Antibody substitutions at the surface of a TusA family protein

The binder covers a mostly helical surface of a TusA family sulfurtransferase from Alphaproteobacteria, where leucines and prolines lie among charged side chains and neighboring loops. All structures and outcomes here are computed: a score from a structure prediction model judges each variant, and nothing is measured in an assay.

The target sequence is: MDLRGLKCPLPALRTRKALAHRTPGATLIVLADDPLARLDIAHLCREGGHALDAVEPLDAGGWRFRIRTRGG

The starting antibody Fv is: VH: EVQLQQSGPDLVKPGASVKISCKTSGYTFTDYSMHWVKQSHGKSLEWIGGIDPEASAASYNQKFKDKATMTVDKSSSTGYMELRSLTSEDSAVYYCTRYRFGKGGRVSFDYWGQGTLVTVSS VL: DIQMTQTTSSLSASLGDRVTITCSASQGIDLIINWYQQKPDGTVKLLIYYASNLQSGVPSRFSGSGSGTDYSLTISNLEPEDIATYYCQQMWSNPFTFGGGTKLEIK

The two are predicted to dock like this:
């Protein structure tokens, strides 16, 4: 799921919506480059009980998030 | 018990810089982005930008990117905003505020500092 | 940028009145609107978030409503402590923008 170019709060809002449509235990990969996206997605995962398994920087800037959903 | 305590008022000369502090307590500083808002005399509020205190990553309103610089000190749970090349148009009250990404994506500025008056005089 | 418009800049009302303050967005903002109270001393507090949710510690006489581009803040049973300026704010799109404010006075 490539959300680069979107600004806070949109990366997290769209990630939340995508996680709600996934089966429990599924993995969602999100790309985002808004400077505030890391915090928003971390809060989203904590609020929804999703596991944030990895946050990795991208070469061109931004982050790749690996999220394991608990389902919607 | 969430508190954001700002530095006191500043009277400064044109062309100088000012650095406003915002010390936080009652929450984990690195869990929330800190944002800054300007209120010119008798005018509405303008969003300046926000900073992720863990990554020190800042997003600026384009209008302020050449005027404001936001920084943090994690060890003291304090954010800072520096305004450079001051003119009379920079005379305003400046607020720090906490950004909340709430349940269901319900975003807000839920706690505010008391404001810092900056007066630029000749 | 999304423009937020509060067409009423100043409003006078009597104690006990029901007061409604309106706010219009230049495009749809999907309920991502907040209302703030600024007291005469400059203190700012969040009142309502996500159009209609009451912030913790805010009296229940405050309420918010609306959809699309048109939103409002209602104060029932106006009290002396409600003397303030009220601002709407959208957070749907960056940059976040505020309305021009509505100053409420008690006559």
């Amino acid at each position: 799921m490539d959300l680069r170019g979107l600004k806070c709060p949109l990366p997290a809002l769209r990630t939340r919506k995508a996680l709600a449509h996934r089966t429990p235990g599924a993995t969602l990969i999100v790309l985002a480059d808004d400077p505030l996206a890391r915090l928003d997605i971390a809060h989203l995962c904590r609020e929804g009980g999703h596991a944030l398994d990895a946050v990795e920087p991208l070469d061109a800037g931004g982050w790749r998030f690996r999220i394991r959903t608990r389902g919607g | 018990e969430v508190q954001l305590q700002q530095s006191g008022p500043d009277l400064v000369k044109p062309g100088a810089s000012v650095k406003i502090s915002c010390k936080t307590s009652g929450y984990t500083f690195t869990d929330y982005s800190m944002h800054w808002v300007k209120q010119s005399h008798g005018k509405s509020l303008e969003w300046i930008g926000g900073i992720d205190p863990e990554a020190s990553a800042a997003s600026y309103n384009q209008k302020f990117k050449d005027k404001a610089t936001m920084t943090v000190d994690k060890s003291s749970s304090t954010g800072y905003m520096e305004l450079r090349s001051l003119t009379s148009e920079d005379s305003a009250v400046y607020y720090c505020t906490r950004y909340r990404f709430g349940k269901g994506g319900r975003v807000s500025f839920d706690y505010w500092g008391q404001g810092t008056l900056v007066t630029v005089s000749s | 940028d999304i423009q937020m418009t509060q067409t009423t800049s100043s409003l006078s009302a009597s104690l006990g009145d029901r007061v409604t303050i309106t706010c219009s967005a230049s495009q749809g903002i999907d309920l991502i609107i907040n209302w703030y109270q600024q007291k005469p001393d400059g203190t700012v507090k969040l009142l309502i978030y996500y159009a209609s949710n009451l912030q913790s510690g805010v009296p229940s006489r405050f309420s918010g409503s609306g959809s699309g581009t048109d939103y409002s803040l209602t104060i029932s049973n106006l009290e002396p402590e409600d003397i303030a300026t009220y601002y709407c704010q959208q957070m749907w799109s960056n940059p976040f923008t505020f309305g021009g404010g509505t100053k409420l006075e008690i006559k």

Numbering is sequential along each chain. Antibody residues are marked heavy or light, and all others belong to the target. Each variant is made from, and compared with, the parent sequence, meaning the best design so far.

What follows from A to K at heavy position 57, in CDR-H2, where alanine rests against target P35? The rank is essentially unchanged, and the parent stays. Lysine keeps the P35 contact and also reaches W63, which suggests room for a long side chain but little reward for it.

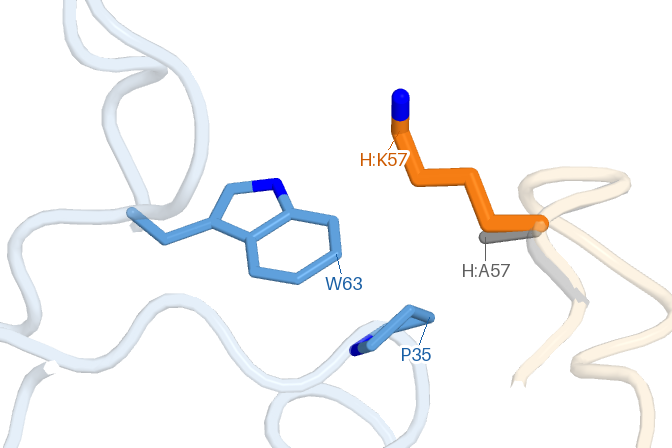
A to K at heavy position 57 is shown near target P35 and W63, with the old side chain gray, the new one orange and target residues blue. Each close-up shows one of several predicted models, with close polar atoms joined by dashes; some don't hold up in repeat predictions, and the text doesn't count them.

How does Y to W at heavy position 32 fare together with W to G at light position 92? The CDR-H1 tyrosine lies against target H43, while the CDR-L3 tryptophan only grazes P9 and L10. The variant ranks far higher and becomes the parent. Tryptophan keeps the H43 contact, glycine remains peripheral, and light N94 gains a hydrogen bond to the C8 backbone. Heavy Y99 and F101 lose interactions with D40, and heavy V107 loosens from P9. A broader ring on histidine or less bulk in CDR-L3 could help, but their effects cannot be separated.

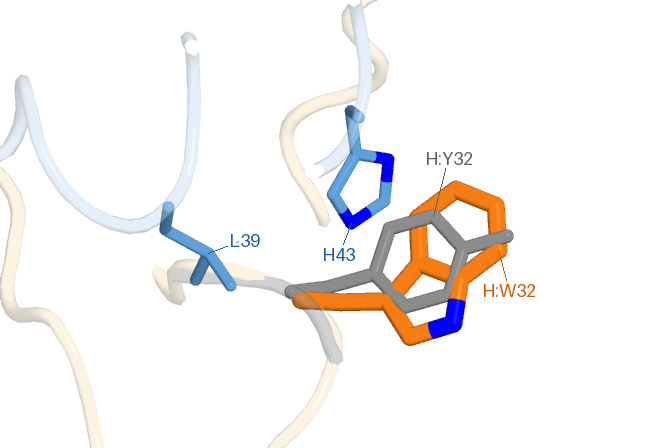
Y to W at heavy position 32 is shown with target L39 and H43.

What if H to N at heavy position 35 accompanies N to D at light position 94? The histidine brushes target L36, and the asparagine touches K7 and hydrogen bonds to the C8 backbone. Predicted binding is weaker. Heavy N35 has no consistent target contact, and light D94 stays against K7 without the hydrogen bond. Either substitution could be responsible.

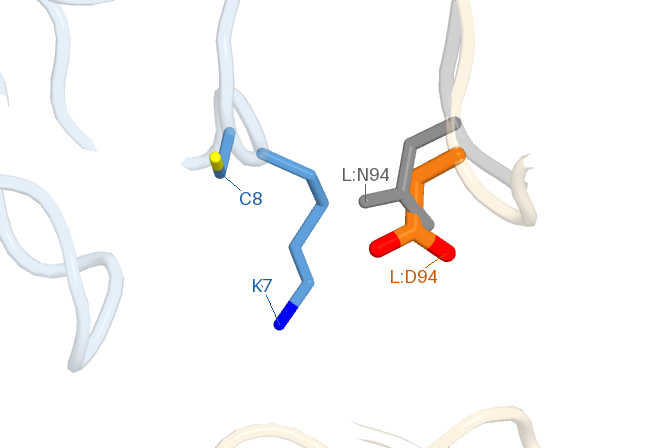
N to D at light position 94 is shown with target K7 and C8.

What comes of D to Q at heavy position 52 with F to M at light position 96? The aspartate forms a salt bridge with target R38 and touches L39, and the phenylalanine covers C8 and P9. The predicted effect is neutral, so the parent is retained. Glutamine gives up the bridge and lies against L36 and L39, while methionine keeps only C8. Heavy E54 leaves R38, but heavy S59 gains a hydrogen bond to D34, so gains may offset losses.

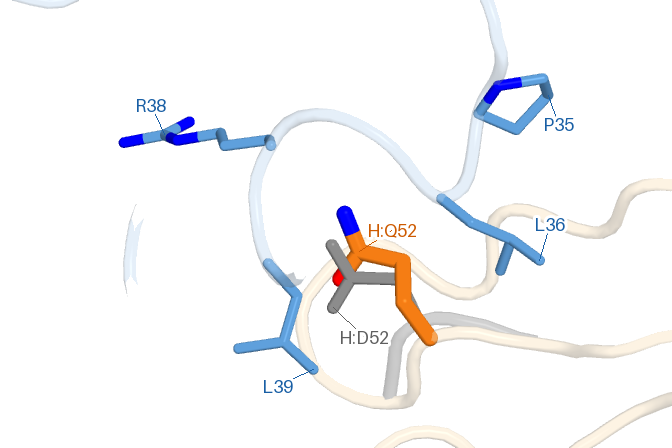
D to Q at heavy position 52 is shown with target P35, L36, R38 and L39.

How does N to M at light position 94 perform alone, replacing the asparagine that meets target K7 and the C8 backbone? It ranks level with the parent and is not adopted. Methionine lies against both residues without the hydrogen bond, while heavy Y99 and F101 regain D40 and heavy V107 regains P9. That bond appears dispensable, at least when other contacts compensate.

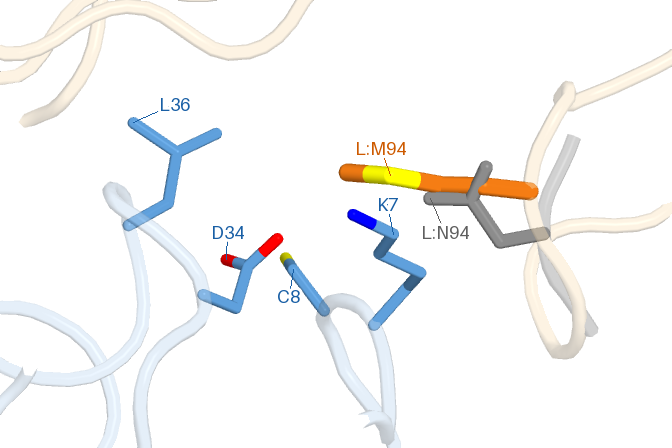
N to M at light position 94 is shown with target K7, C8, D34 and L36.

What happens with S to A at heavy position 59 and G to A at heavy position 104? The serine sits against target P35 and L36, and the CDR-H3 glycine's backbone hydrogen bonds to R16. The score hardly moves, and the parent stands. Alanine preserves the contacts at heavy 59 but only skims R16 at heavy 104. Neither the serine hydroxyl nor the R16 bond seems essential.

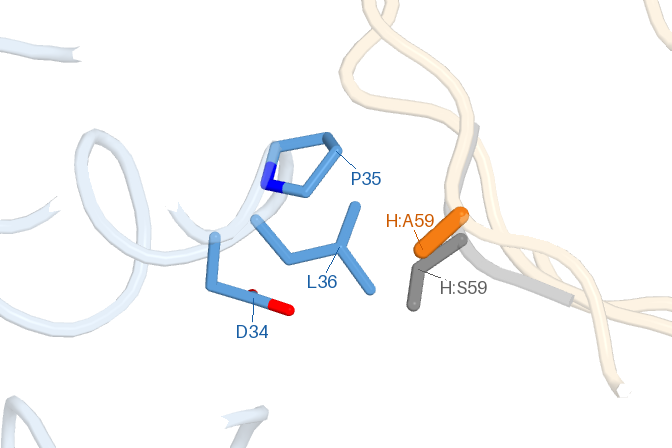
S to A at heavy position 59 is shown with target D34, P35 and L36.

And S to L at heavy position 59, beside target P35 and L36, with N to R at light position 94, beside K7 and C8? This variant is far inferior by the score. The model cannot place it reliably, so its contacts are unknown. Crowding by leucine or repulsion between arginine and K7 is conceivable, but speculative.

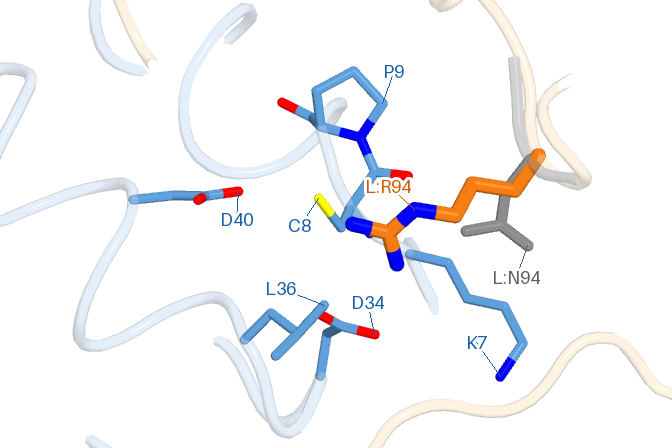
N to R at light position 94, laid onto the parent's pose, is shown with target K7, C8, P9, D34, L36 and D40.

Where does W to Y at heavy position 32 lead when paired with N to F at light position 94? The tryptophan leans on target H43, and the asparagine engages K7 and C8. The variant ranks lower. Tyrosine still meets H43, while phenylalanine keeps only K7. Heavy Y99 and F101 recover their D40 interactions, evidently without offsetting whatever the smaller heavy-chain ring or the altered light-chain loop costs.

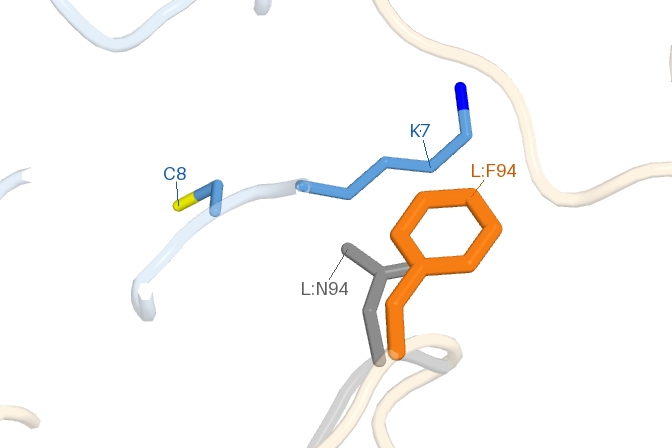
N to F at light position 94 is shown with target K7 and C8.

What about G to Y at heavy position 104 with G to F at light position 92? The first glycine bonds to target R16 through its backbone, and the second sits at the fringe of P9 and L10. The predicted effect is negative. The R16 bond survives, and phenylalanine remains marginal. Light N94 loses its C8 bond as heavy-chain contacts with D40 and P9 return. This resembles the starting arrangement, hinting that bulk at light 92 is unhelpful, though the tyrosine may contribute.

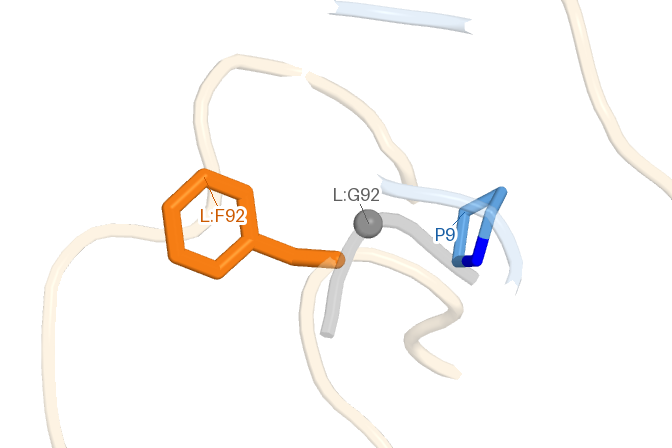
G to F at light position 92 is shown with target P9.

How does H to N at heavy position 35 combine with F to Y at light position 96? The histidine is just within reach of target L36, and the phenylalanine lies over C8 and P9. Predicted binding is much weaker. Asparagine makes no lasting contact, while tyrosine keeps P9 and hydrogen bonds to the C8 backbone. Heavy Y99 bonds to D40 but leaves C8. The added hydroxyl may disturb packing around the cysteine, although heavy N35, shared with an earlier lower-ranked variant, is also suspect.

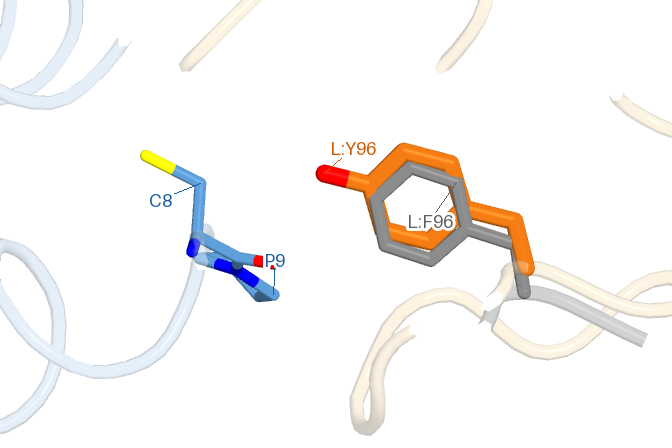
F to Y at light position 96 is shown with target C8 and P9.

What does S to L at heavy position 33 do, where the CDR-H1 serine scarcely reaches target L36 and L39? The predicted effect is positive, and this becomes the parent. Leucine packs against both target leucines, probably burying hydrophobic surface that the small, polar serine leaves uncovered. Heavy Y99 also regains its D40 hydrogen bond, while heavy G104 loses its bond to R16.

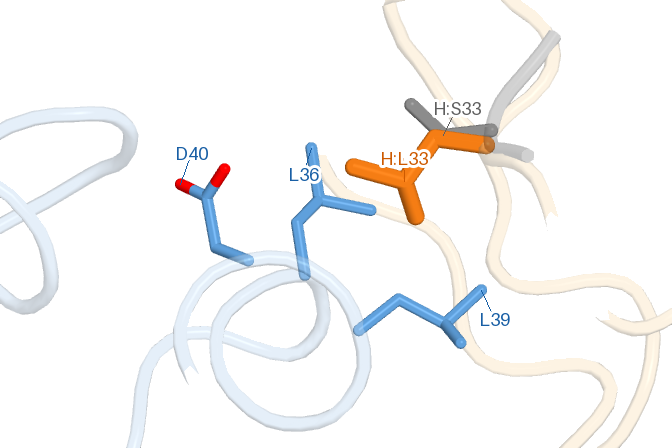
S to L at heavy position 33 is shown with target L36, L39 and D40.

Within CDR-H3, what results from F to L at heavy position 101 with V to I at heavy position 107? The phenylalanine spans target A12, L13, H43 and L44, and the valine has only a glancing contact with P9. The variant is superior by the score, and both substitutions carry forward. Leucine settles against D40, H43 and L44, isoleucine packs against P9, and the heavy G104 bond to R16 returns. A closer aliphatic fit is plausible, but neither substitution is tested alone.

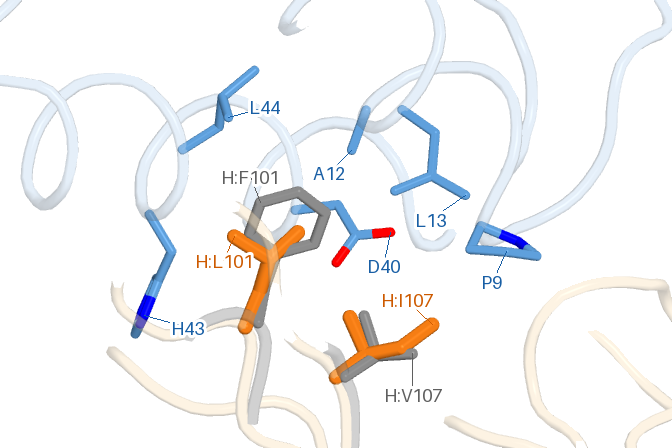
F to L at heavy position 101 and V to I at heavy position 107 are shown with target P9, A12, L13, D40, H43 and L44.

What is the effect of L to P at heavy position 33, where leucine contacts target L36 and L39? The design ranks lower. Proline retains only L39, probably because its compact ring lacks the reach to cover both.

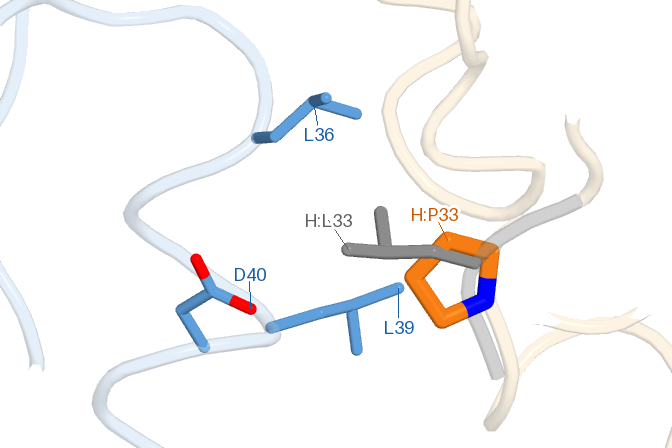
L to P at heavy position 33 is shown with target L36, L39 and D40.

How do W to Y at heavy position 32 and N to T at light position 94 compare, given the existing contacts with target H43 and with K7 and C8, respectively? They are inferior by the score. Tyrosine holds H43, but threonine loses the hydrogen bond and barely reaches K7 and C8. Both reversions to tyrosine are consistent with a preference for tryptophan, yet each also alters light 94.

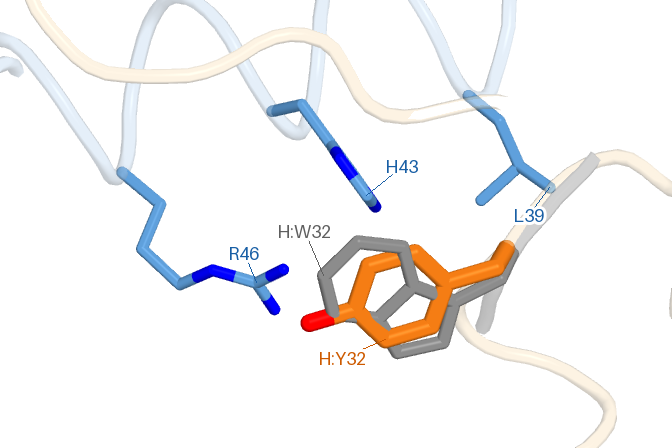
W to Y at heavy position 32 is shown with target L39, H43 and R46.

What follows from D to E at heavy position 52, whose aspartate pairs with target R38 and touches L39? Predicted binding weakens. Glutamate keeps both interactions, but heavy E54 leaves R38 and heavy A57 leaves P35, while heavy S59 bonds to D34. The extra methylene may shift CDR-H2, so preserving charge is not enough.

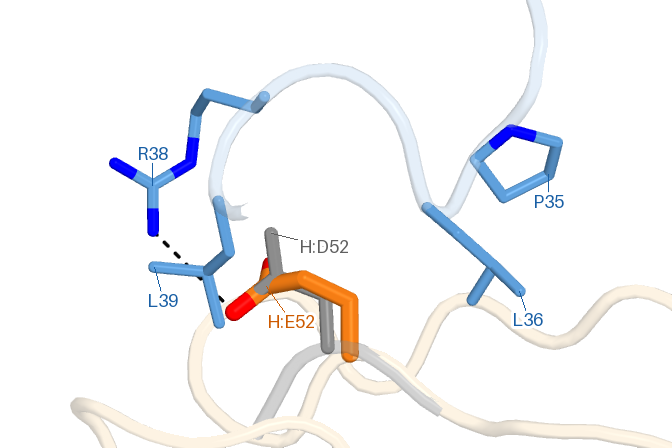
D to E at heavy position 52 is shown with target P35, L36, R38 and L39.

What happens on changing G to W at heavy position 105, a CDR-H3 glycine in slight contact with target L13 and R16? The predicted effect is negative. Tryptophan adds packing against L13, so the contacts do not explain the decline. The loop may depend on glycine's backbone freedom.

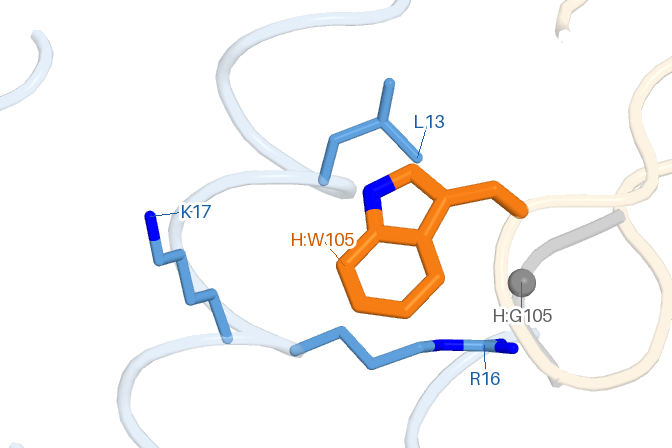
G to W at heavy position 105 is shown with target L13, R16 and K17.

How does L to A at heavy position 33 fare, replacing the leucine against target L36 and L39? It ranks below the parent. Like the original serine, alanine only brushes the pair, which suggests that this site needs reach as well as nonpolar character.

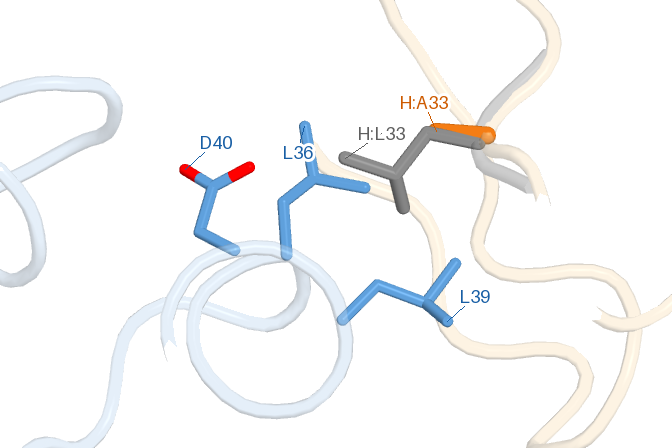
L to A at heavy position 33 is shown with target L36, L39 and D40.

What comes of D to Q at heavy position 52 with A to T at heavy position 57? The aspartate engages target R38 and L39, and the alanine rests on P35. Predicted binding is far weaker. Glutamine keeps only L39, threonine grazes P35 and L36, and heavy E54 leaves R38 as heavy S59 bonds to D34. Since glutamine is tolerated in an earlier pairing, the lost salt bridge is an incomplete explanation. The threonine, the combination or the changed parent may matter.

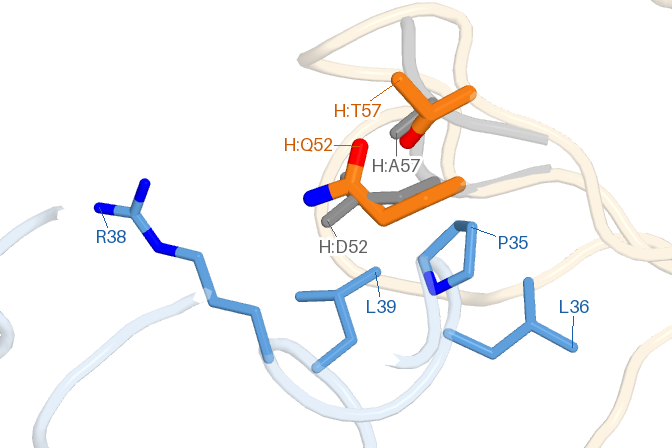
D to Q at heavy position 52 and A to T at heavy position 57 are shown with target P35, L36, R38 and L39.

The best design overall carries heavy W32, L33, L101 and I107 with light G92. It ranks far above the start, and its interface is predicted with confidence.

Its sequence is: VH: EVQLQQSGPDLVKPGASVKISCKTSGYTFTDWLMHWVKQSHGKSLEWIGGIDPEASAASYNQKFKDKATMTVDKSSSTGYMELRSLTSEDSAVYYCTRYRLGKGGRISFDYWGQGTLVTVSS VL: DIQMTQTTSSLSASLGDRVTITCSASQGIDLIINWYQQKPDGTVKLLIYYASNLQSGVPSRFSGSGSGTDYSLTISNLEPEDIATYYCQQMGSNPFTFGGGTKLEIK

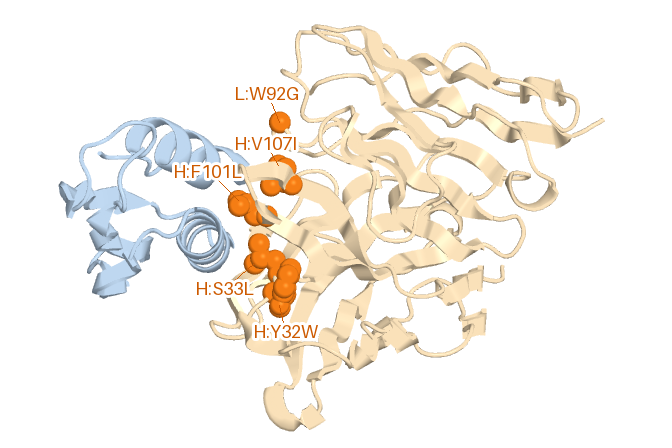
The whole final complex is shown with the target pale blue, the binder pale orange and side chains that differ from the start as orange spheres.

Against this target, the predictions favor well-fitted hydrophobic side chains. The clearest case is leucine at heavy 33, covering target L36 and L39 where serine, alanine and proline fall short. Leucine at heavy 101 against D40, H43 and L44 is favored jointly with isoleucine at heavy 107 against P9. Likewise, tryptophan at heavy 32 against H43 is favored together with glycine at light 92.

Around this core, the favored design keeps a short acidic side chain at heavy 52 for target R38, tyrosine at heavy 99 for C8 and D40, and phenylalanine at light 96 for C8. Light 94 accepts asparagine or methionine beside K7 and C8, and heavy 59 accepts serine or alanine beside P35 and L36. The predictions discourage glutamate at heavy 52 and tryptophan at heavy 105. On the less certain evidence of paired substitutions, they also discourage asparagine at heavy 35, threonine at heavy 57, leucine at heavy 59, tyrosine at heavy 104, an aromatic ring at light 92, tyrosine at light 96, and aspartate, arginine, phenylalanine or threonine at light 94.